# Antibody Fv mutations against a HalOD1 output domain

The binder, an antibody Fv, covers a largely helical face of a HalOD1 output domain-containing protein from Halobacteria. This surface mixes hydrophobic side chains with charged and polar ones.

Target sequence: MSETASDAVRTDYHGTRPSEAVVLAVADARDTDPLDLEPLNNVIDPDALDRLFQSAGEESTVGELSFTMEGCEVVVHGDGDIVVTPPVTADEGGGPVAVRED

Starting Fv: VH: QVQLQESGAEVMKPGASVKISCKATGYDITDDDIEWVKQRPGHGLEWIGEIVPGLGIPYYNEKFKGKATFTADTSSNTAYMQLSSLTSEDSAVYYCARFNDTDSYWGQGTTLTVSS VL: DIELTQSPATLSVTPGDSVSLSCRASQSVGNNLHWYQQKSHESPRLLIKYASTLQSGIPSRFSGSGSGTDFTLSINSVETEDFGMYFCQQTGGVDYTFGGGTKLEIK

Numbering runs sequentially along each chain. All structures and outcomes here are computed predictions, not laboratory measurements. Each variant is built on and compared with the reference, the best design so far. The first reference is the starting Fv, which has no reliably predicted position on the target.

1. Heavy-chain Leu55 to Ile changes a CDR-H2 residue whose contacts are still undefined. Predicted affinity is lower, and the mutation is dropped. The variant has no dependable pose either, so contacts cannot show why moving the side chain's branch closer to the backbone is unfavorable.

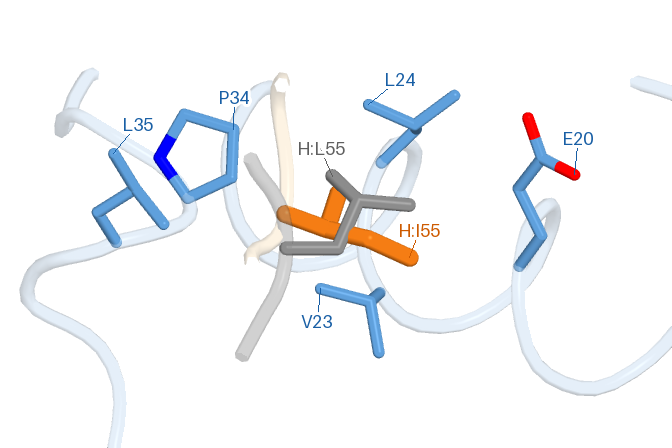
Heavy-chain Leu55 to Ile beside target Glu20, Val23, Leu24, Pro34 and Leu35, with the old side chain gray, the new one orange and target residues blue. Here and below, any dashes link polar atoms that lie close in one sampled model; some don't hold up in repeat predictions, and the text doesn't count them.

2. Light-chain Tyr96 to Val alters CDR-L3, again with no established contacts. The variant is expected to be a weaker binder and is set aside. Valine gives up an aromatic ring and a hydroxyl, but the pose remains too uncertain to say which matters.

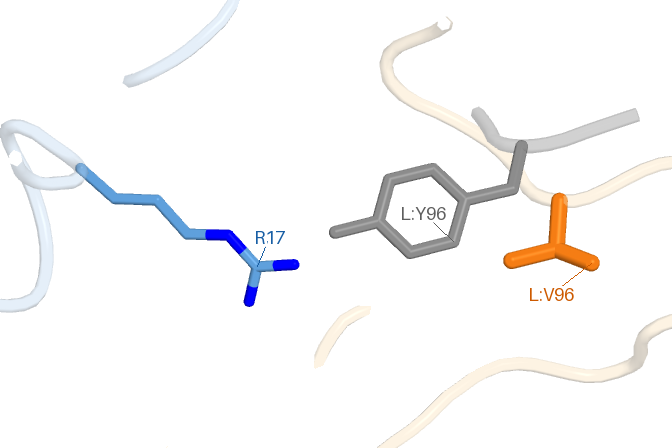
Light-chain Tyr96 to Val, with target Arg17.

3. Light-chain Ser28 to Tyr replaces a small CDR-L1 residue that has no assigned partner. Predicted affinity is about the same, so serine stays. The tyrosine makes no consistent contact with the target, suggesting that this position lies outside the interface.

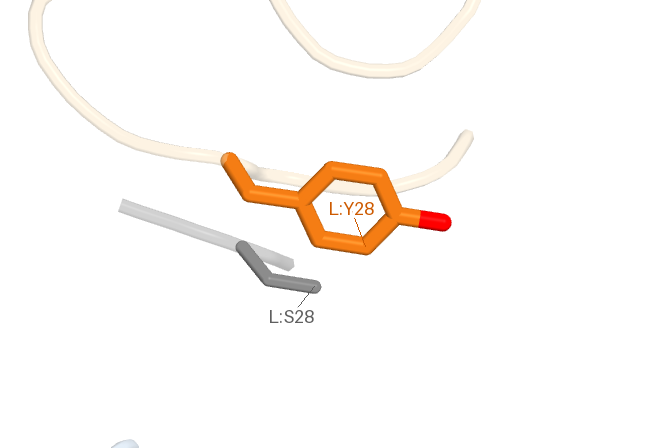
Light-chain Ser28 to Tyr, with no target residue near enough to draw.

4. Heavy-chain Gly54 to Pro changes CDR-H2 at another position without defined contacts. This is expected to reduce affinity, and glycine is retained. No reliable pose emerges. Proline may forbid a backbone shape that glycine allows, though no contacts support that explanation.

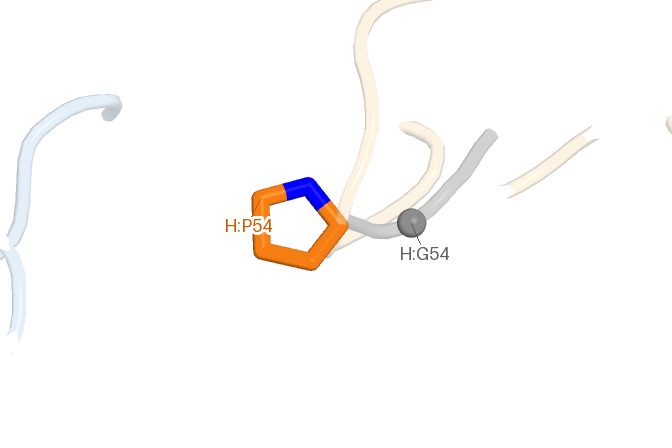
Heavy-chain Gly54 to Pro, with the old binder laid onto the new pose and no target residue near enough to draw.

5. Heavy-chain Asp33 to Asn removes a negative charge from CDR-H1, whose partners are unknown at this stage. The variant has lower predicted affinity and is discarded. Its placement is also uncertain, leaving the result unexplained.

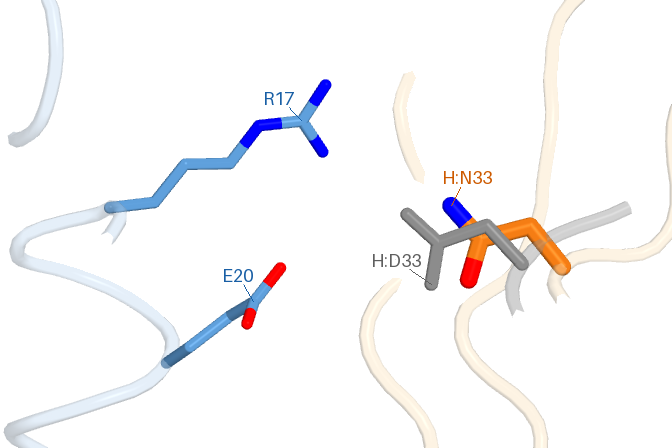
Heavy-chain Asp33 to Asn, with target Arg17 and Glu20.

6. Light-chain Asp95 to His replaces an acidic CDR-L3 residue, likewise without known contacts. The mutation is expected to enhance affinity, and this variant becomes the reference. The Fv now has a defined pose, in which His95 hydrogen-bonds to target Asp47. An aspartate here would probably repel that carboxylate, whereas histidine can donate a hydrogen bond to it.

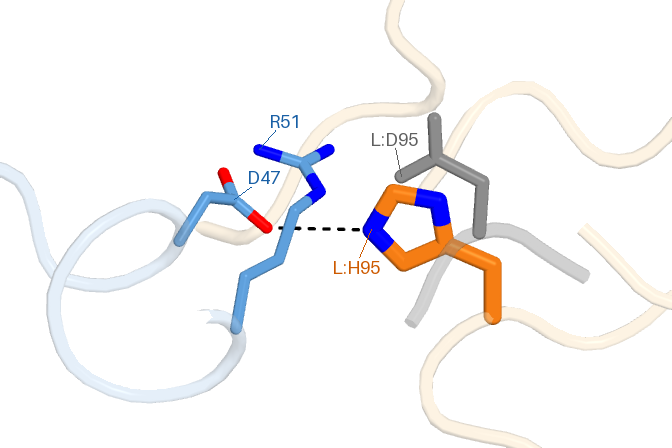
Light-chain Asp95 to His, with target Asp47 and Arg51.

7. Heavy-chain Leu55 to Trp enlarges a side chain that, in the new reference, rests against target Glu20, Val23, Leu24 and Pro34. Predicted affinity is much lower, so leucine stays. The Fv loses its defined pose. Since isoleucine also fares worse in variant 1, this mostly hydrophobic site seems to select for leucine's shape as well as its size.

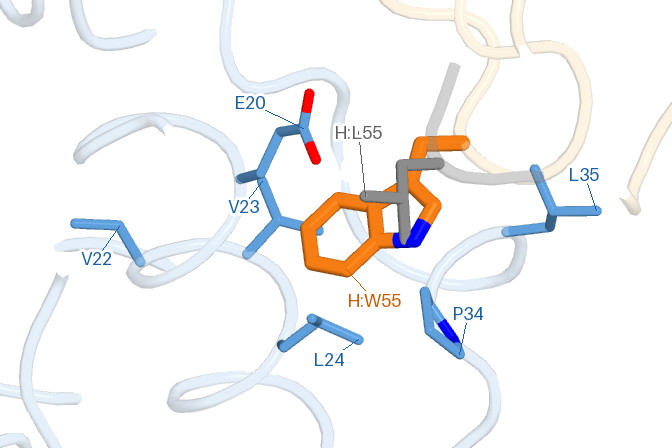
Heavy-chain Leu55 to Trp, with the variant laid onto the earlier design's pose, beside target Glu20, Val22, Val23, Leu24, Pro34 and Leu35.

8. Heavy-chain Ile57 to Ser shortens a CDR-H2 side chain that packs against target Glu20, Val23 and Pro46. The variant is expected to be a far weaker binder and is not kept. It cannot be placed with confidence, probably because a small polar residue leaves the nonpolar surface of Val23 and Pro46 uncovered.

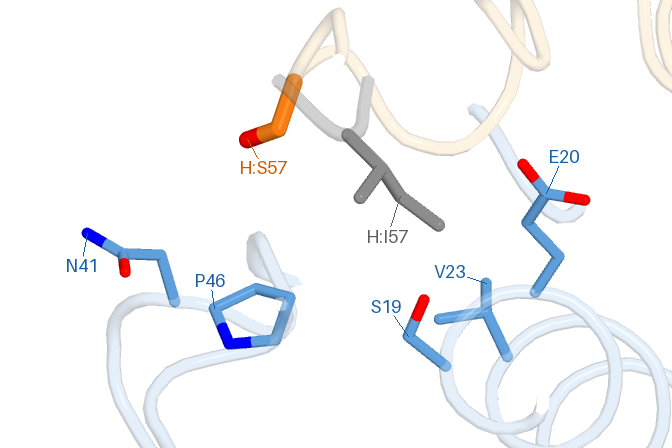
Heavy-chain Ile57 to Ser, with target Ser19, Glu20, Val23, Asn41 and Pro46.

9. Heavy-chain Ile57 to Leu puts an isomer in place of the residue touching target Glu20, Val23 and Pro46. Predicted affinity hardly changes, and isoleucine remains. Leucine holds all three contacts and reaches target Ser19 and Leu40, while neighboring heavy-chain Pro58 loses its packing against target Asn41. The gains and loss may cancel, and either aliphatic shape appears to fit.

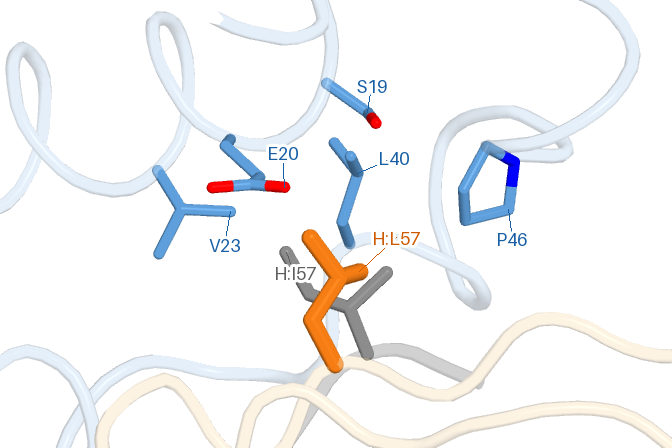
Heavy-chain Ile57 to Leu, with target Ser19, Glu20, Val23, Leu40 and Pro46.

10. Heavy-chain Tyr59 to Asp replaces a CDR-H2 residue that lies against target Arg17, Ser19, Pro46 and Asp47 and hydrogen-bonds to Ser19. This is expected to reduce affinity sharply, and the reference stands. The pose becomes unreliable. Aspartate is likely too short to reproduce the ring's packing, and it would bring negative charge toward target Asp47.

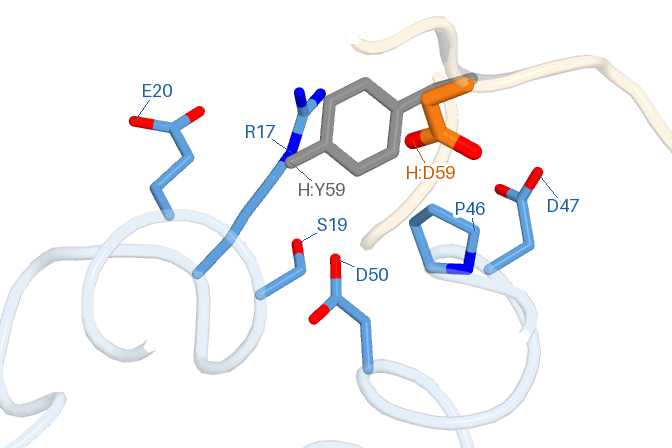
Heavy-chain Tyr59 to Asp, with the variant laid onto the earlier design's pose, beside target Arg17, Ser19, Glu20, Pro46, Asp47 and Asp50.

11. Heavy-chain Ile57 to Tyr places an aromatic ring where isoleucine meets target Glu20, Val23 and Pro46. Predicted affinity is far lower, and the mutation is left behind. No dependable pose survives. Together with the serine and leucine variants, this suggests a confined site that needs filling but cannot take a large ring with a polar tip.

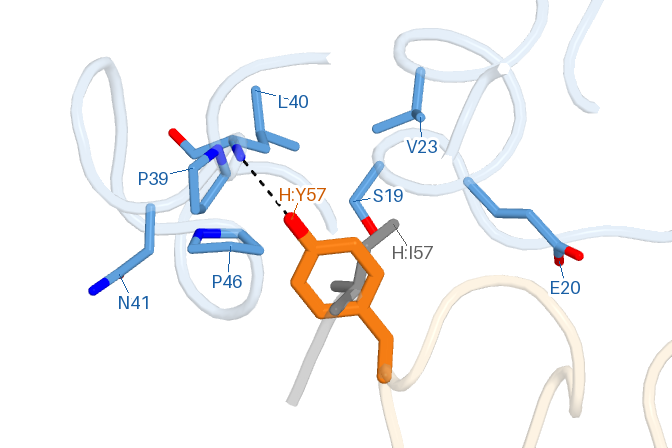
Heavy-chain Ile57 to Tyr, with target Ser19, Glu20, Val23, Pro39, Leu40, Asn41 and Pro46.

12. Heavy-chain Pro58 to Met changes the CDR-H2 residue that leans on target Asn41. The variant is expected to be a much stronger binder and takes over as the reference, carrying light-chain His95 with it. Met58 keeps the packing and adds a backbone hydrogen bond to Asn41. Proline has no backbone NH and restricts loop geometry, so the benefit may owe more to removing proline than to methionine itself.

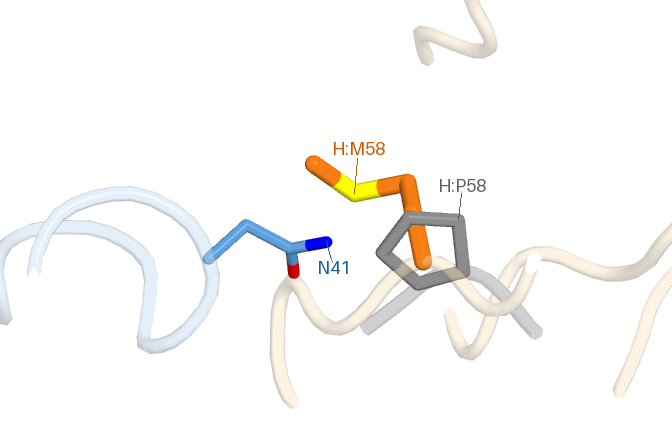
Heavy-chain Pro58 to Met, with target Asn41.

13. Heavy-chain Gly56 to Met adds a side chain where CDR-H2 only grazes target Leu35, Pro39, Leu40 and Asn41. Predicted affinity is higher, and Met56 joins the reference. It packs against target Leu35 and Pro39, and its flexible, nonpolar chain probably buries hydrophobic surface that glycine leaves open.

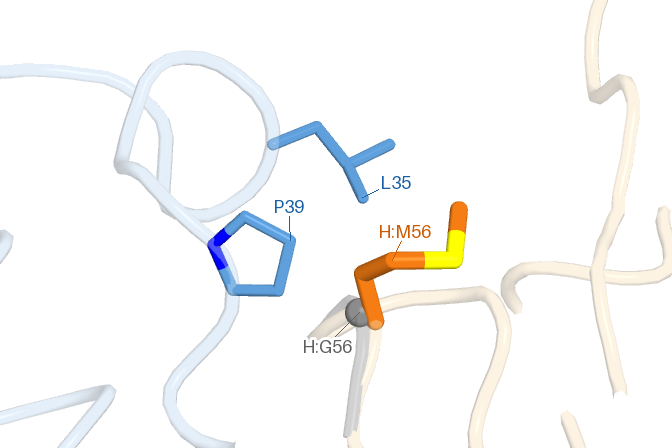
Heavy-chain Gly56 to Met, with target Leu35 and Pro39.

14. Heavy-chain Val52 to Ile lengthens a CDR-H2 residue in marginal contact with target Arg17 and Glu20. Affinity is expected to stay roughly level, so valine is kept. Ile52 packs against Glu20, and heavy-chain Asp33 and Glu50 no longer sit close to that like-charged target residue. Both changes look helpful, so the contacts do not account for the flat result.

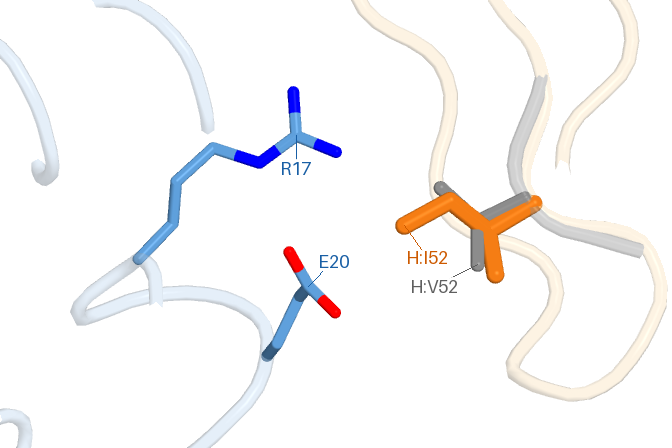
Heavy-chain Val52 to Ile, with target Arg17 and Glu20.

15. Heavy-chain Met56 to Leu swaps the side chain covering target Leu35 and Pro39 for a shorter, branched one. The variant is expected to bind about as well as the reference, which keeps methionine. Leucine touches Pro39 alone, suggesting that covering this proline supplies much of the advantage over glycine.

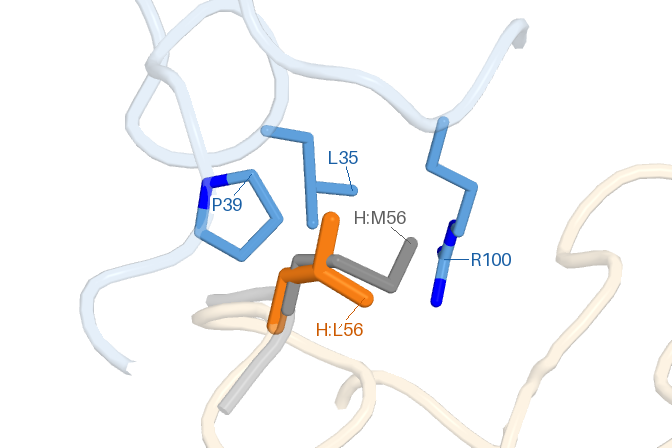
Heavy-chain Met56 to Leu, with target Leu35, Pro39 and Arg100.

16. Heavy-chain Asp33 to Asn returns on the current reference, where the aspartate forms a salt bridge with target Arg17 but lies near the negative charge of target Glu20. Predicted affinity is essentially unchanged, and aspartate stays. Asn33 only brushes both residues, so lost attraction may be offset by lost repulsion. The same mutation lowers predicted affinity in variant 5, so that balance seems to depend on the rest of the Fv.

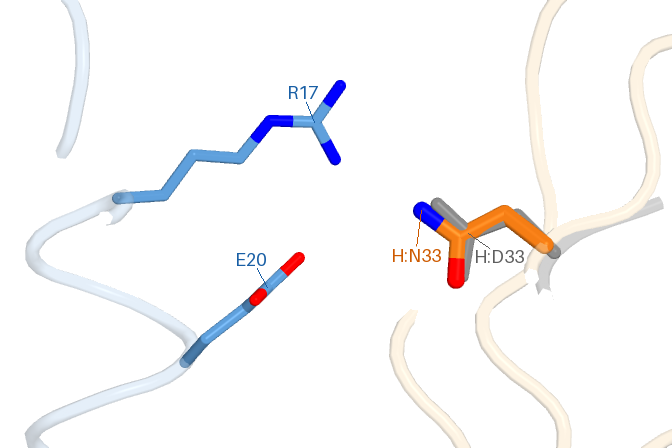
Heavy-chain Asp33 to Asn, with target Arg17 and Glu20.

The best design overall is variant 13, which combines light-chain Asp95 to His with heavy-chain Pro58 to Met and Gly56 to Met. Its interface is modelled with confidence, and its predicted affinity is far higher than that of the starting Fv.

Final Fv: VH: QVQLQESGAEVMKPGASVKISCKATGYDITDDDIEWVKQRPGHGLEWIGEIVPGLMIMYYNEKFKGKATFTADTSSNTAYMQLSSLTSEDSAVYYCARFNDTDSYWGQGTTLTVSS VL: DIELTQSPATLSVTPGDSVSLSCRASQSVGNNLHWYQQKSHESPRLLIKYASTLQSGIPSRFSGSGSGTDFTLSINSVETEDFGMYFCQQTGGVHYTFGGGTKLEIK

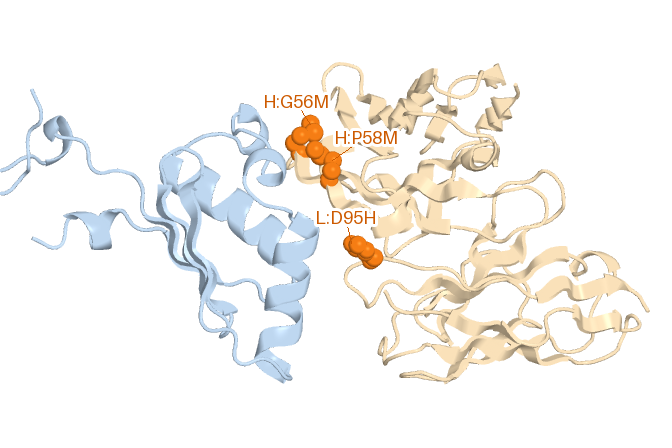
The whole final complex, with the target pale blue, the binder pale orange and the side chains that differ from the start as orange spheres.

Against this target, the predictions favor an interface carried by heavy-chain positions 55 to 59. Leucine suits position 55, against target Val23, Leu24 and Pro34. Position 56 takes methionine or leucine over target Pro39, and position 57 takes isoleucine or leucine against target Val23 and Pro46. Position 58 does better with methionine than proline, probably because its backbone can then hydrogen-bond to target Asn41. Tyrosine at 59 provides broad packing and a hydrogen bond to target Ser19.

Around this core, the predictions favor partners that complement the target's charges. Light-chain His95 and the backbone of heavy-chain Tyr60 hydrogen-bond to target Asp47, and heavy-chain Lys65 forms salt bridges with target Asp45 and Asp47. Light-chain Val94 packs against target Asp50 and Arg51, while heavy-chain Asp33 and Glu50 pair with target Arg17. Among these, only positions 95 and 33 are tested, and the charge at 33 appears dispensable in the final design.

The predictions argue against acidic residues facing target Asp47, large aromatic rings at heavy-chain 55 or 57, and a small polar residue at 57. With less certainty, since the starting Fv has no defined pose, they also disfavor proline at heavy-chain 54, isoleucine at heavy-chain 55 and valine at light-chain 96.